Biochemist: Which surface of the target does this nanobody cover?

Structural biologist: The target is riboflavin synthase from Alphaproteobacteria. The binder covers its N-terminus, several loops, and neighboring strands and helices, including one near the C-terminus. The structures and outcomes here all come from computation, not measurement.

Biochemist: Both chains are numbered sequentially, with no antibody scheme.

The target is: MFSGIVTNLGKLTFFDKLKKVIAINSNLKNVNLGDSISCNGICLTVSKKENKTLFFNVSEETVSKTNLSKSTINDIINLEKSLKSGDEISGHLVFGHVDGISKVIKINNLGNSYEVLFETTKNISKFLIEKCSICLDGVSLTVNYVKKNNFKISIIPYTWKNTTFQNLKIGSTLNTEVDMLARYVFKALNK

The starting binder is: EVQLVESGGGLVQAGGSLRLSCAASGFTTNDYIATWYRQAPGKEREWVAAIFPDGVTDYADSVKGRFTISRDNSKNTVYLQMNSLKPEDTAVYYCNVLDQIGPGRWRVYWGQGTQVTVSS

Does F52I/Y109L leave binding intact?

Structural biologist: No, it is predicted to impair binding severely. The binder's Phe52, in CDR2, rests against the target's Met180, Leu181 and Tyr184, while Tyr109 in CDR3 lies on the target's Ser85 and Gly86. The mutant has no reliable docked structure. Removing two rings probably costs packing, but this pair cannot tell us which matters more.

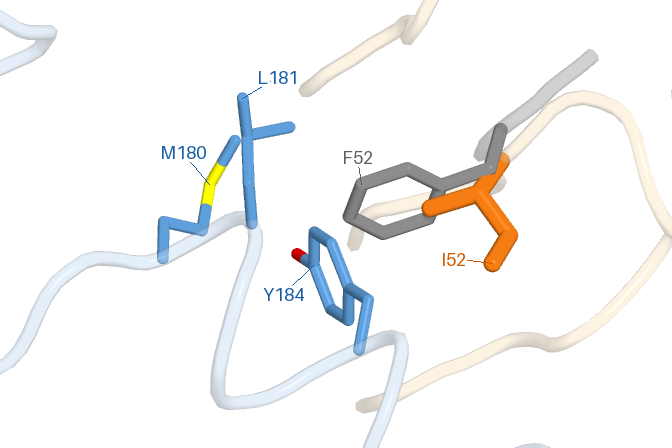
F52I beside the target's Met180, Leu181 and Tyr184, with the old side chain gray, the new one orange and target residues blue. Throughout, dashed lines are the polar contacts of just the one model drawn; the text counts only contacts that most of the models share.

Biochemist: Is I33V/R107D worse at binding than the incumbent, our best design so far?

Structural biologist: Yes, far worse in the prediction. Ile33 in CDR1 only grazes the target's Leu181, whereas Arg107 in CDR3 packs against the target's Gly86 and hydrogen-bonds to its backbone. The mutant cannot be placed with confidence. An aspartate near the target's Asp87 and Glu88 may be repelled, though Val33 could contribute too.

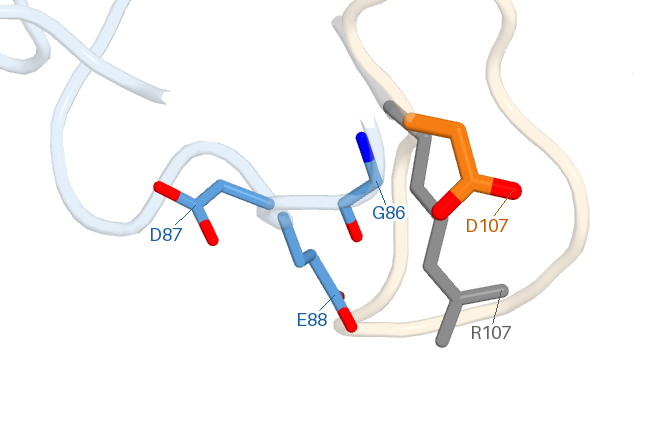
R107D, laid onto the earlier design's pose, with the target's Gly86, Asp87 and Glu88.

Biochemist: What is your verdict on W106F: a help, a hindrance, or neither?

Structural biologist: A predicted hindrance. Trp106 in CDR3 pairs backbone to backbone with the target's Ile89 and packs against it. Phenylalanine could keep that hydrogen bond in principle, yet no dependable pose emerges. I infer that the larger ring helps seat the loop.

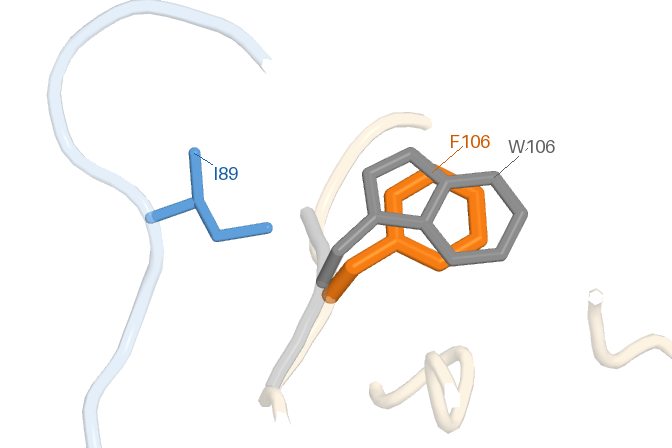
W106F beside the target's Ile89.

Biochemist: With R107E, does the binder become less sticky?

Structural biologist: Yes, much less sticky, as modelled. The arginine's contacts with the target's Gly86 give way to an uncertain pose. This time the mutation stands alone, and both acids tried here fit the idea that the target's acidic loop disfavors more negative charge. The starting design remains the incumbent.

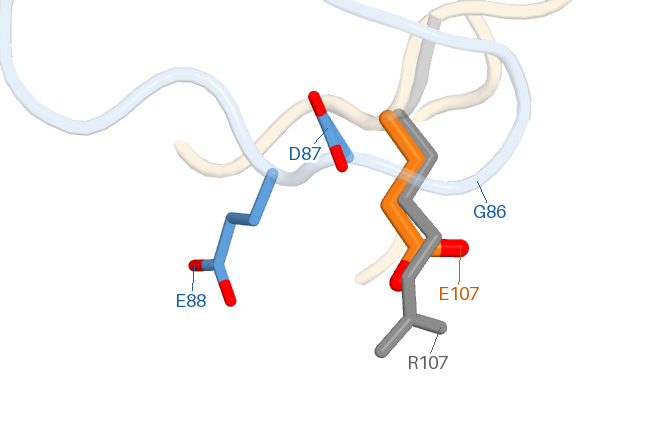
R107E with the target's Gly86, Asp87 and Glu88.

Biochemist: If we make T28E/V56I, do we lose affinity?

Structural biologist: No, we are predicted to gain it, and this becomes the incumbent. Position 28 in CDR1 makes no lasting target contact with either residue. In CDR2, Val56 touches only the target's Tyr184, while isoleucine also reaches Lys187 and Ala188. An extra carbon covering more of that helix is a plausible cause, although neither mutation is tested alone.

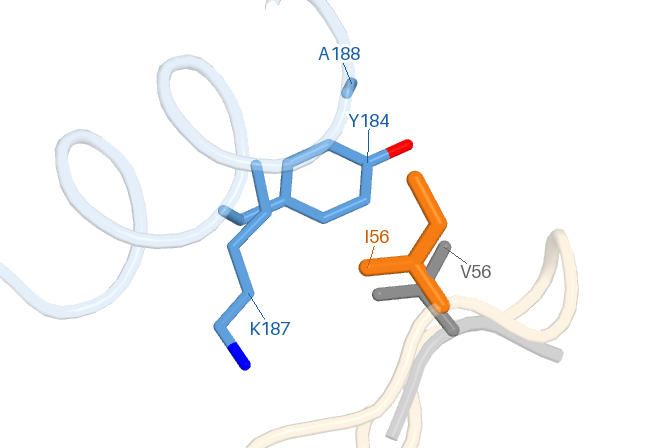
V56I with the target's Tyr184, Lys187 and Ala188.

Biochemist: Imagine a binder differing from the incumbent only by F52Y/I56N. How does its affinity compare?

Structural biologist: Its expected affinity is far lower. In the incumbent, Phe52 lies against the target's Met180 and Tyr184, and Ile56 covers Tyr184, Lys187 and Ala188. The mutant yields no trustworthy arrangement. Both mutations bring polar groups to a largely greasy contact, where shedding water may be costly, but either could be responsible.

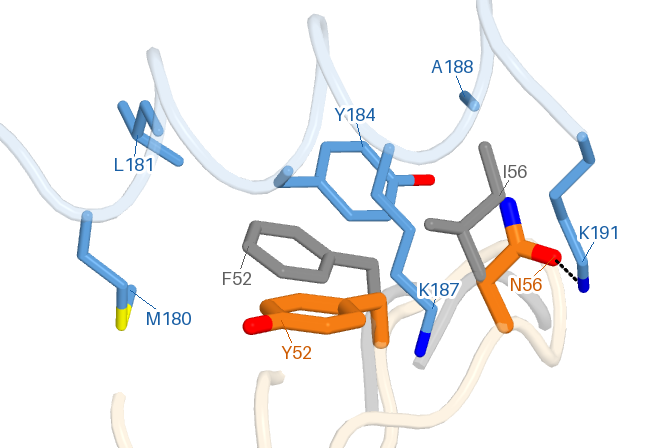
F52Y/I56N with the target's Met180, Leu181, Tyr184, Lys187 and Ala188.

Biochemist: Does F52I on its own leave binding intact?

Structural biologist: No, predicted binding suffers badly. Isoleucine still touches the target's Tyr184 but loses Met180. The binder's Asp54 and Ile56 also let go of Tyr184, including Asp54's hydrogen bond. The flat phenyl ring seems to support this whole stretch of CDR2 in a way a branched side chain cannot.

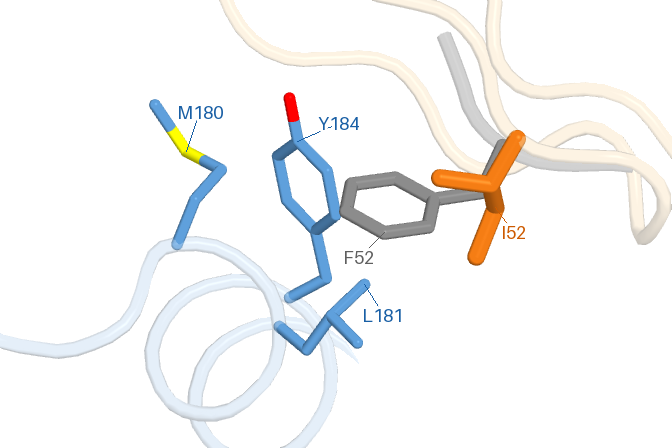
F52I with the target's Met180, Leu181 and Tyr184.

Biochemist: Is Y109D a worse binder than the incumbent?

Structural biologist: Yes, it is computed to be worse. Tyr109 lies across the target's Ser85 and Gly86. Aspartate trades that packing for a hydrogen bond to the Gly86 backbone, and the binder's Phe52 picks up the target's Leu181. Apparently these gains do not repay the loss of the ring.

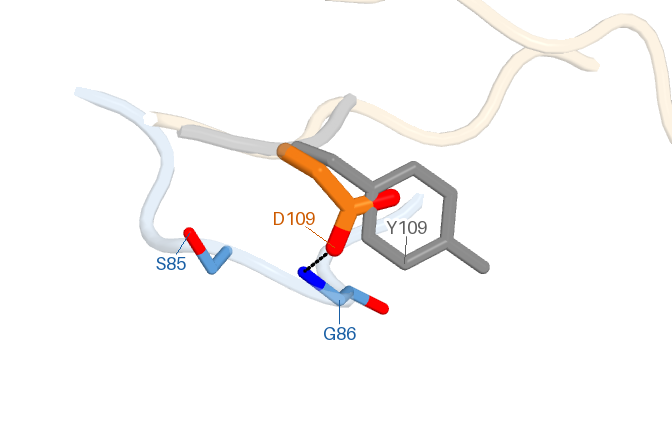
Y109D with the target's Ser85 and Gly86.

Biochemist: Is F52L/V108L a help, a hindrance, or neither?

Structural biologist: A large hindrance, by prediction. Leu52 keeps the target's Tyr184 but loses Met180. In CDR3, Leu108 retains valine's backbone hydrogen bonds to the target's Gly86 and Asp87 and its packing on Met1 and Leu83, but no longer packs against Asp87. Its neighbors slip too: Trp106 leaves the target's Leu93, Tyr109 leaves Ser85, and Trp110 loses its hydrogen bond to the Leu83 backbone. The bigger side chain may displace the loop.

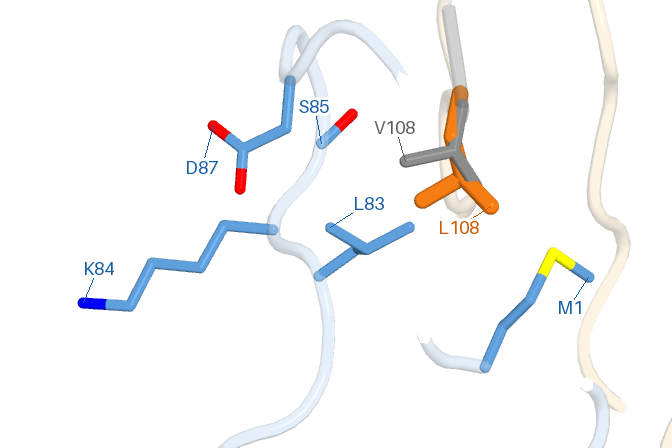
V108L with the target's Met1, Leu83, Ser85 and Asp87.

Biochemist: With just F52L, does the binder become less sticky?

Structural biologist: Yes, the prediction is less sticky, though the drop is smaller than for the pair, suggesting that V108L adds its own cost. Both Leu52 and the binder's Trp47 lose the target's Met180, and Asp54 loses Tyr184. The binder's Ala50 and Asp58 now touch Tyr184, and Arg107 touches the target's Asp87, seemingly without compensating. The incumbent keeps Phe52.

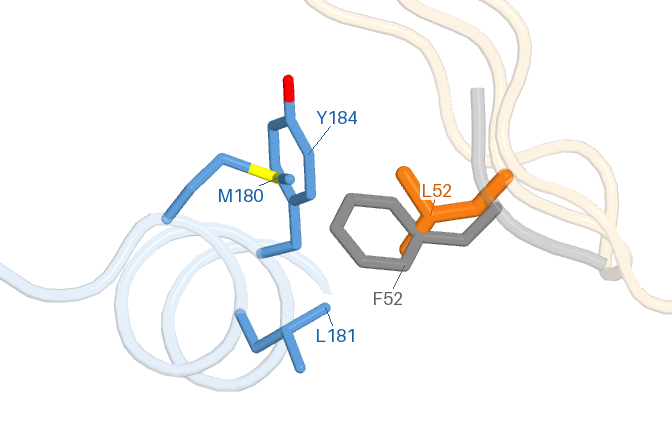
F52L with the target's Met180, Leu181 and Tyr184.

Biochemist: If we make N30L/T57A, do we lose affinity?

Structural biologist: No, computed affinity rises, so both are carried forward. Position 30 in CDR1 has no persistent target contact before or after, and position 57 in CDR2 keeps its backbone hydrogen bond to the target's Lys187. The gains lie elsewhere: the binder's Thr35 meets the target's Phe95, Tyr37 hydrogen-bonds to that residue's backbone, and Phe52 reaches Leu181. The binder may settle differently, but I cannot credit either mutation individually.

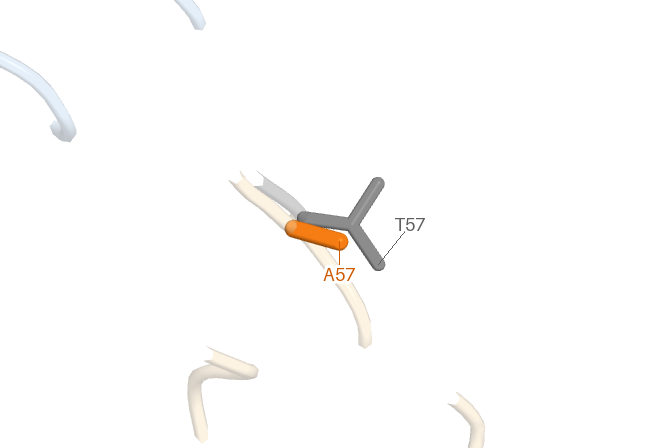
T57A, with no target residue close enough to be drawn.

Biochemist: Imagine the incumbent with only L98N changed. How does its affinity compare?

Structural biologist: It has higher predicted affinity and becomes the new incumbent. Leu98 in CDR3 touches the target's Met1, Leu93 and Phe95. Asparagine keeps the first two and gives up Phe95, with no new hydrogen bond to the target. The contacts do not explain this gain.

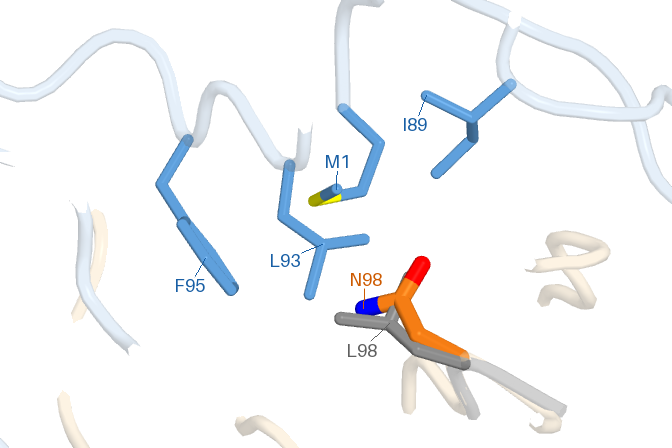
L98N with the target's Met1, Ile89, Leu93 and Phe95.

Biochemist: Does F52G leave binding intact?

Structural biologist: No, modelled binding is greatly weakened. Glycine removes the side chain that spans the target's Met180, Leu181 and Tyr184, and no convincing complex is found. As with isoleucine and leucine, the likely problem is a patch left underfilled.

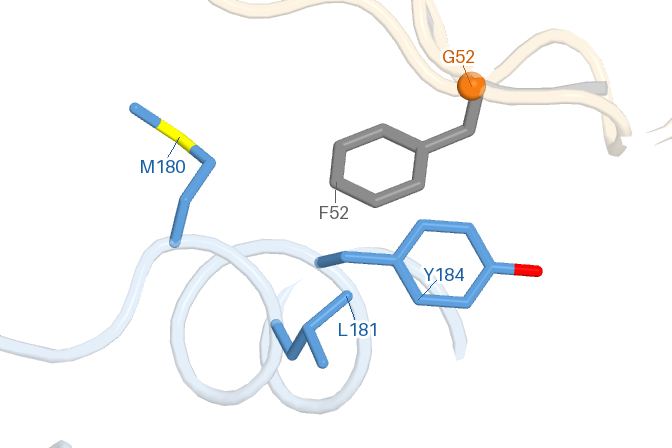
F52G, laid onto the earlier design's pose, with the target's Met180, Leu181 and Tyr184.

Biochemist: Is D54N/D58S worse at binding than the incumbent?

Structural biologist: Yes, it is predicted to be much worse. Both sit in CDR2. Asn54 preserves aspartate's hydrogen bond and packing with the target's Tyr184. Asp58, however, forms salt bridges with the target's Arg183 and Lys187, while serine merely brushes Met180 and Lys187. The lost charge pairing is the likelier cause, though D54N also removes a negative charge.

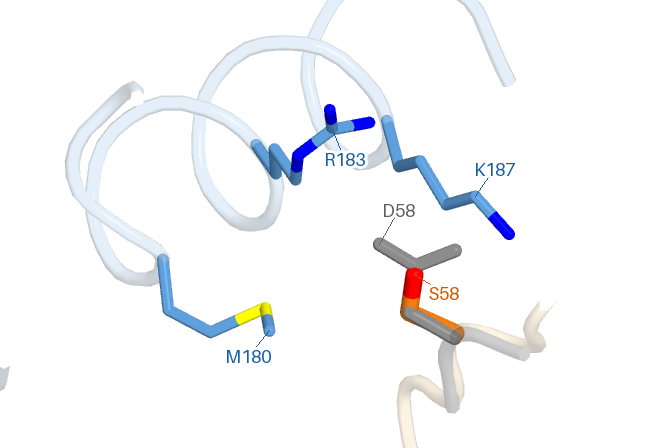
D58S with the target's Met180, Arg183 and Lys187.

Biochemist: And your verdict on I56D/A57N?

Structural biologist: A major hindrance to predicted binding. Asp56 keeps the target's Tyr184 and forms a salt bridge with Lys187, but gives up isoleucine's packing on Lys187 and Ala188. Asn57 retains the backbone hydrogen bond. Meanwhile, the binder's Asp58 loses Lys187 and Phe52 loses the target's Leu181, though Glu44 gains a contact with the target's Val58. The new acid may simply compete for the lysine while sacrificing nonpolar contact, but A57N could share the blame.

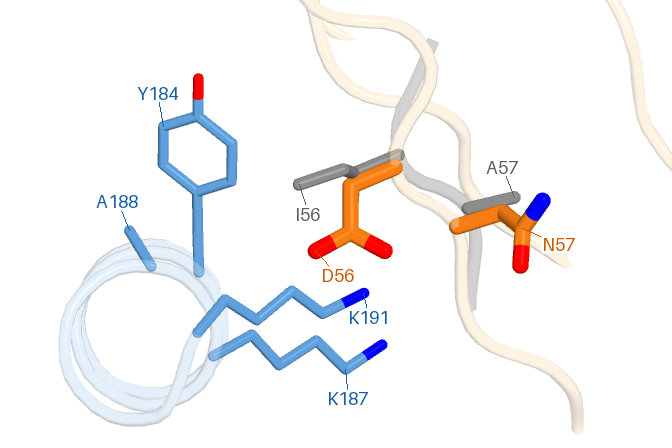
I56D/A57N with the target's Tyr184, Lys187 and Ala188.

Biochemist: Which design comes out best overall?

Structural biologist: The one carrying T28E/N30L/V56I/T57A/L98N. It has a confidently modelled interface and is predicted to bind far better than the start.

Its sequence is: EVQLVESGGGLVQAGGSLRLSCAASGFETLDYIATWYRQAPGKEREWVAAIFPDGIADYADSVKGRFTISRDNSKNTVYLQMNSLKPEDTAVYYCNVNDQIGPGRWRVYWGQGTQVTVSS

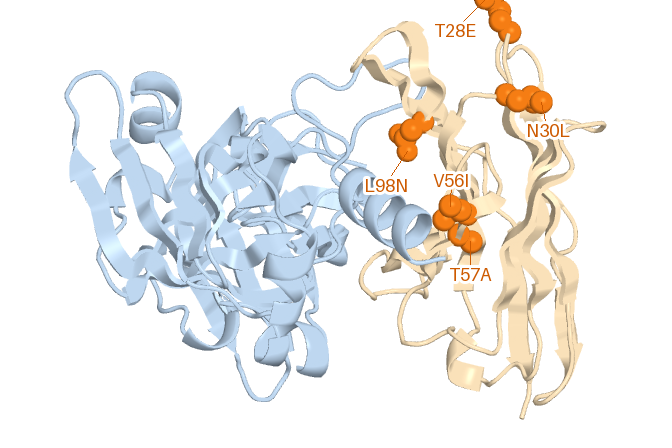
The final complex, with the target pale blue, the binder pale orange and side chains that differ from the start as orange spheres.

Biochemist: So what does this target want from a binder?

Structural biologist: Against the target's helix from Met180 to Ala188, the predictions favor phenylalanine at binder position 52, a nonpolar isoleucine at 56, and aspartate at 58 facing Arg183 and Lys187, with Asp54 bonding to Tyr184.

Along the target's Leu83 to Ile89 loop, they favor CDR3 backbone pairing supported by a large Trp106, a positive Arg107, a compact Val108 and an aromatic Tyr109. Asparagine is preferred to leucine at 98. The framework also contributes, though it is never varied: Tyr37 and Trp47 sit on the target's Phe95, Glu44 bonds to Ser59 and Thr62, and Trp110 rests on Met1.

The predictions argue against shrinking the rings at 52 and 106 or putting acids at 107 and 109. Less certainly, since these mutations come in pairs, they discourage polar residues at 56 and removing the charge at 58.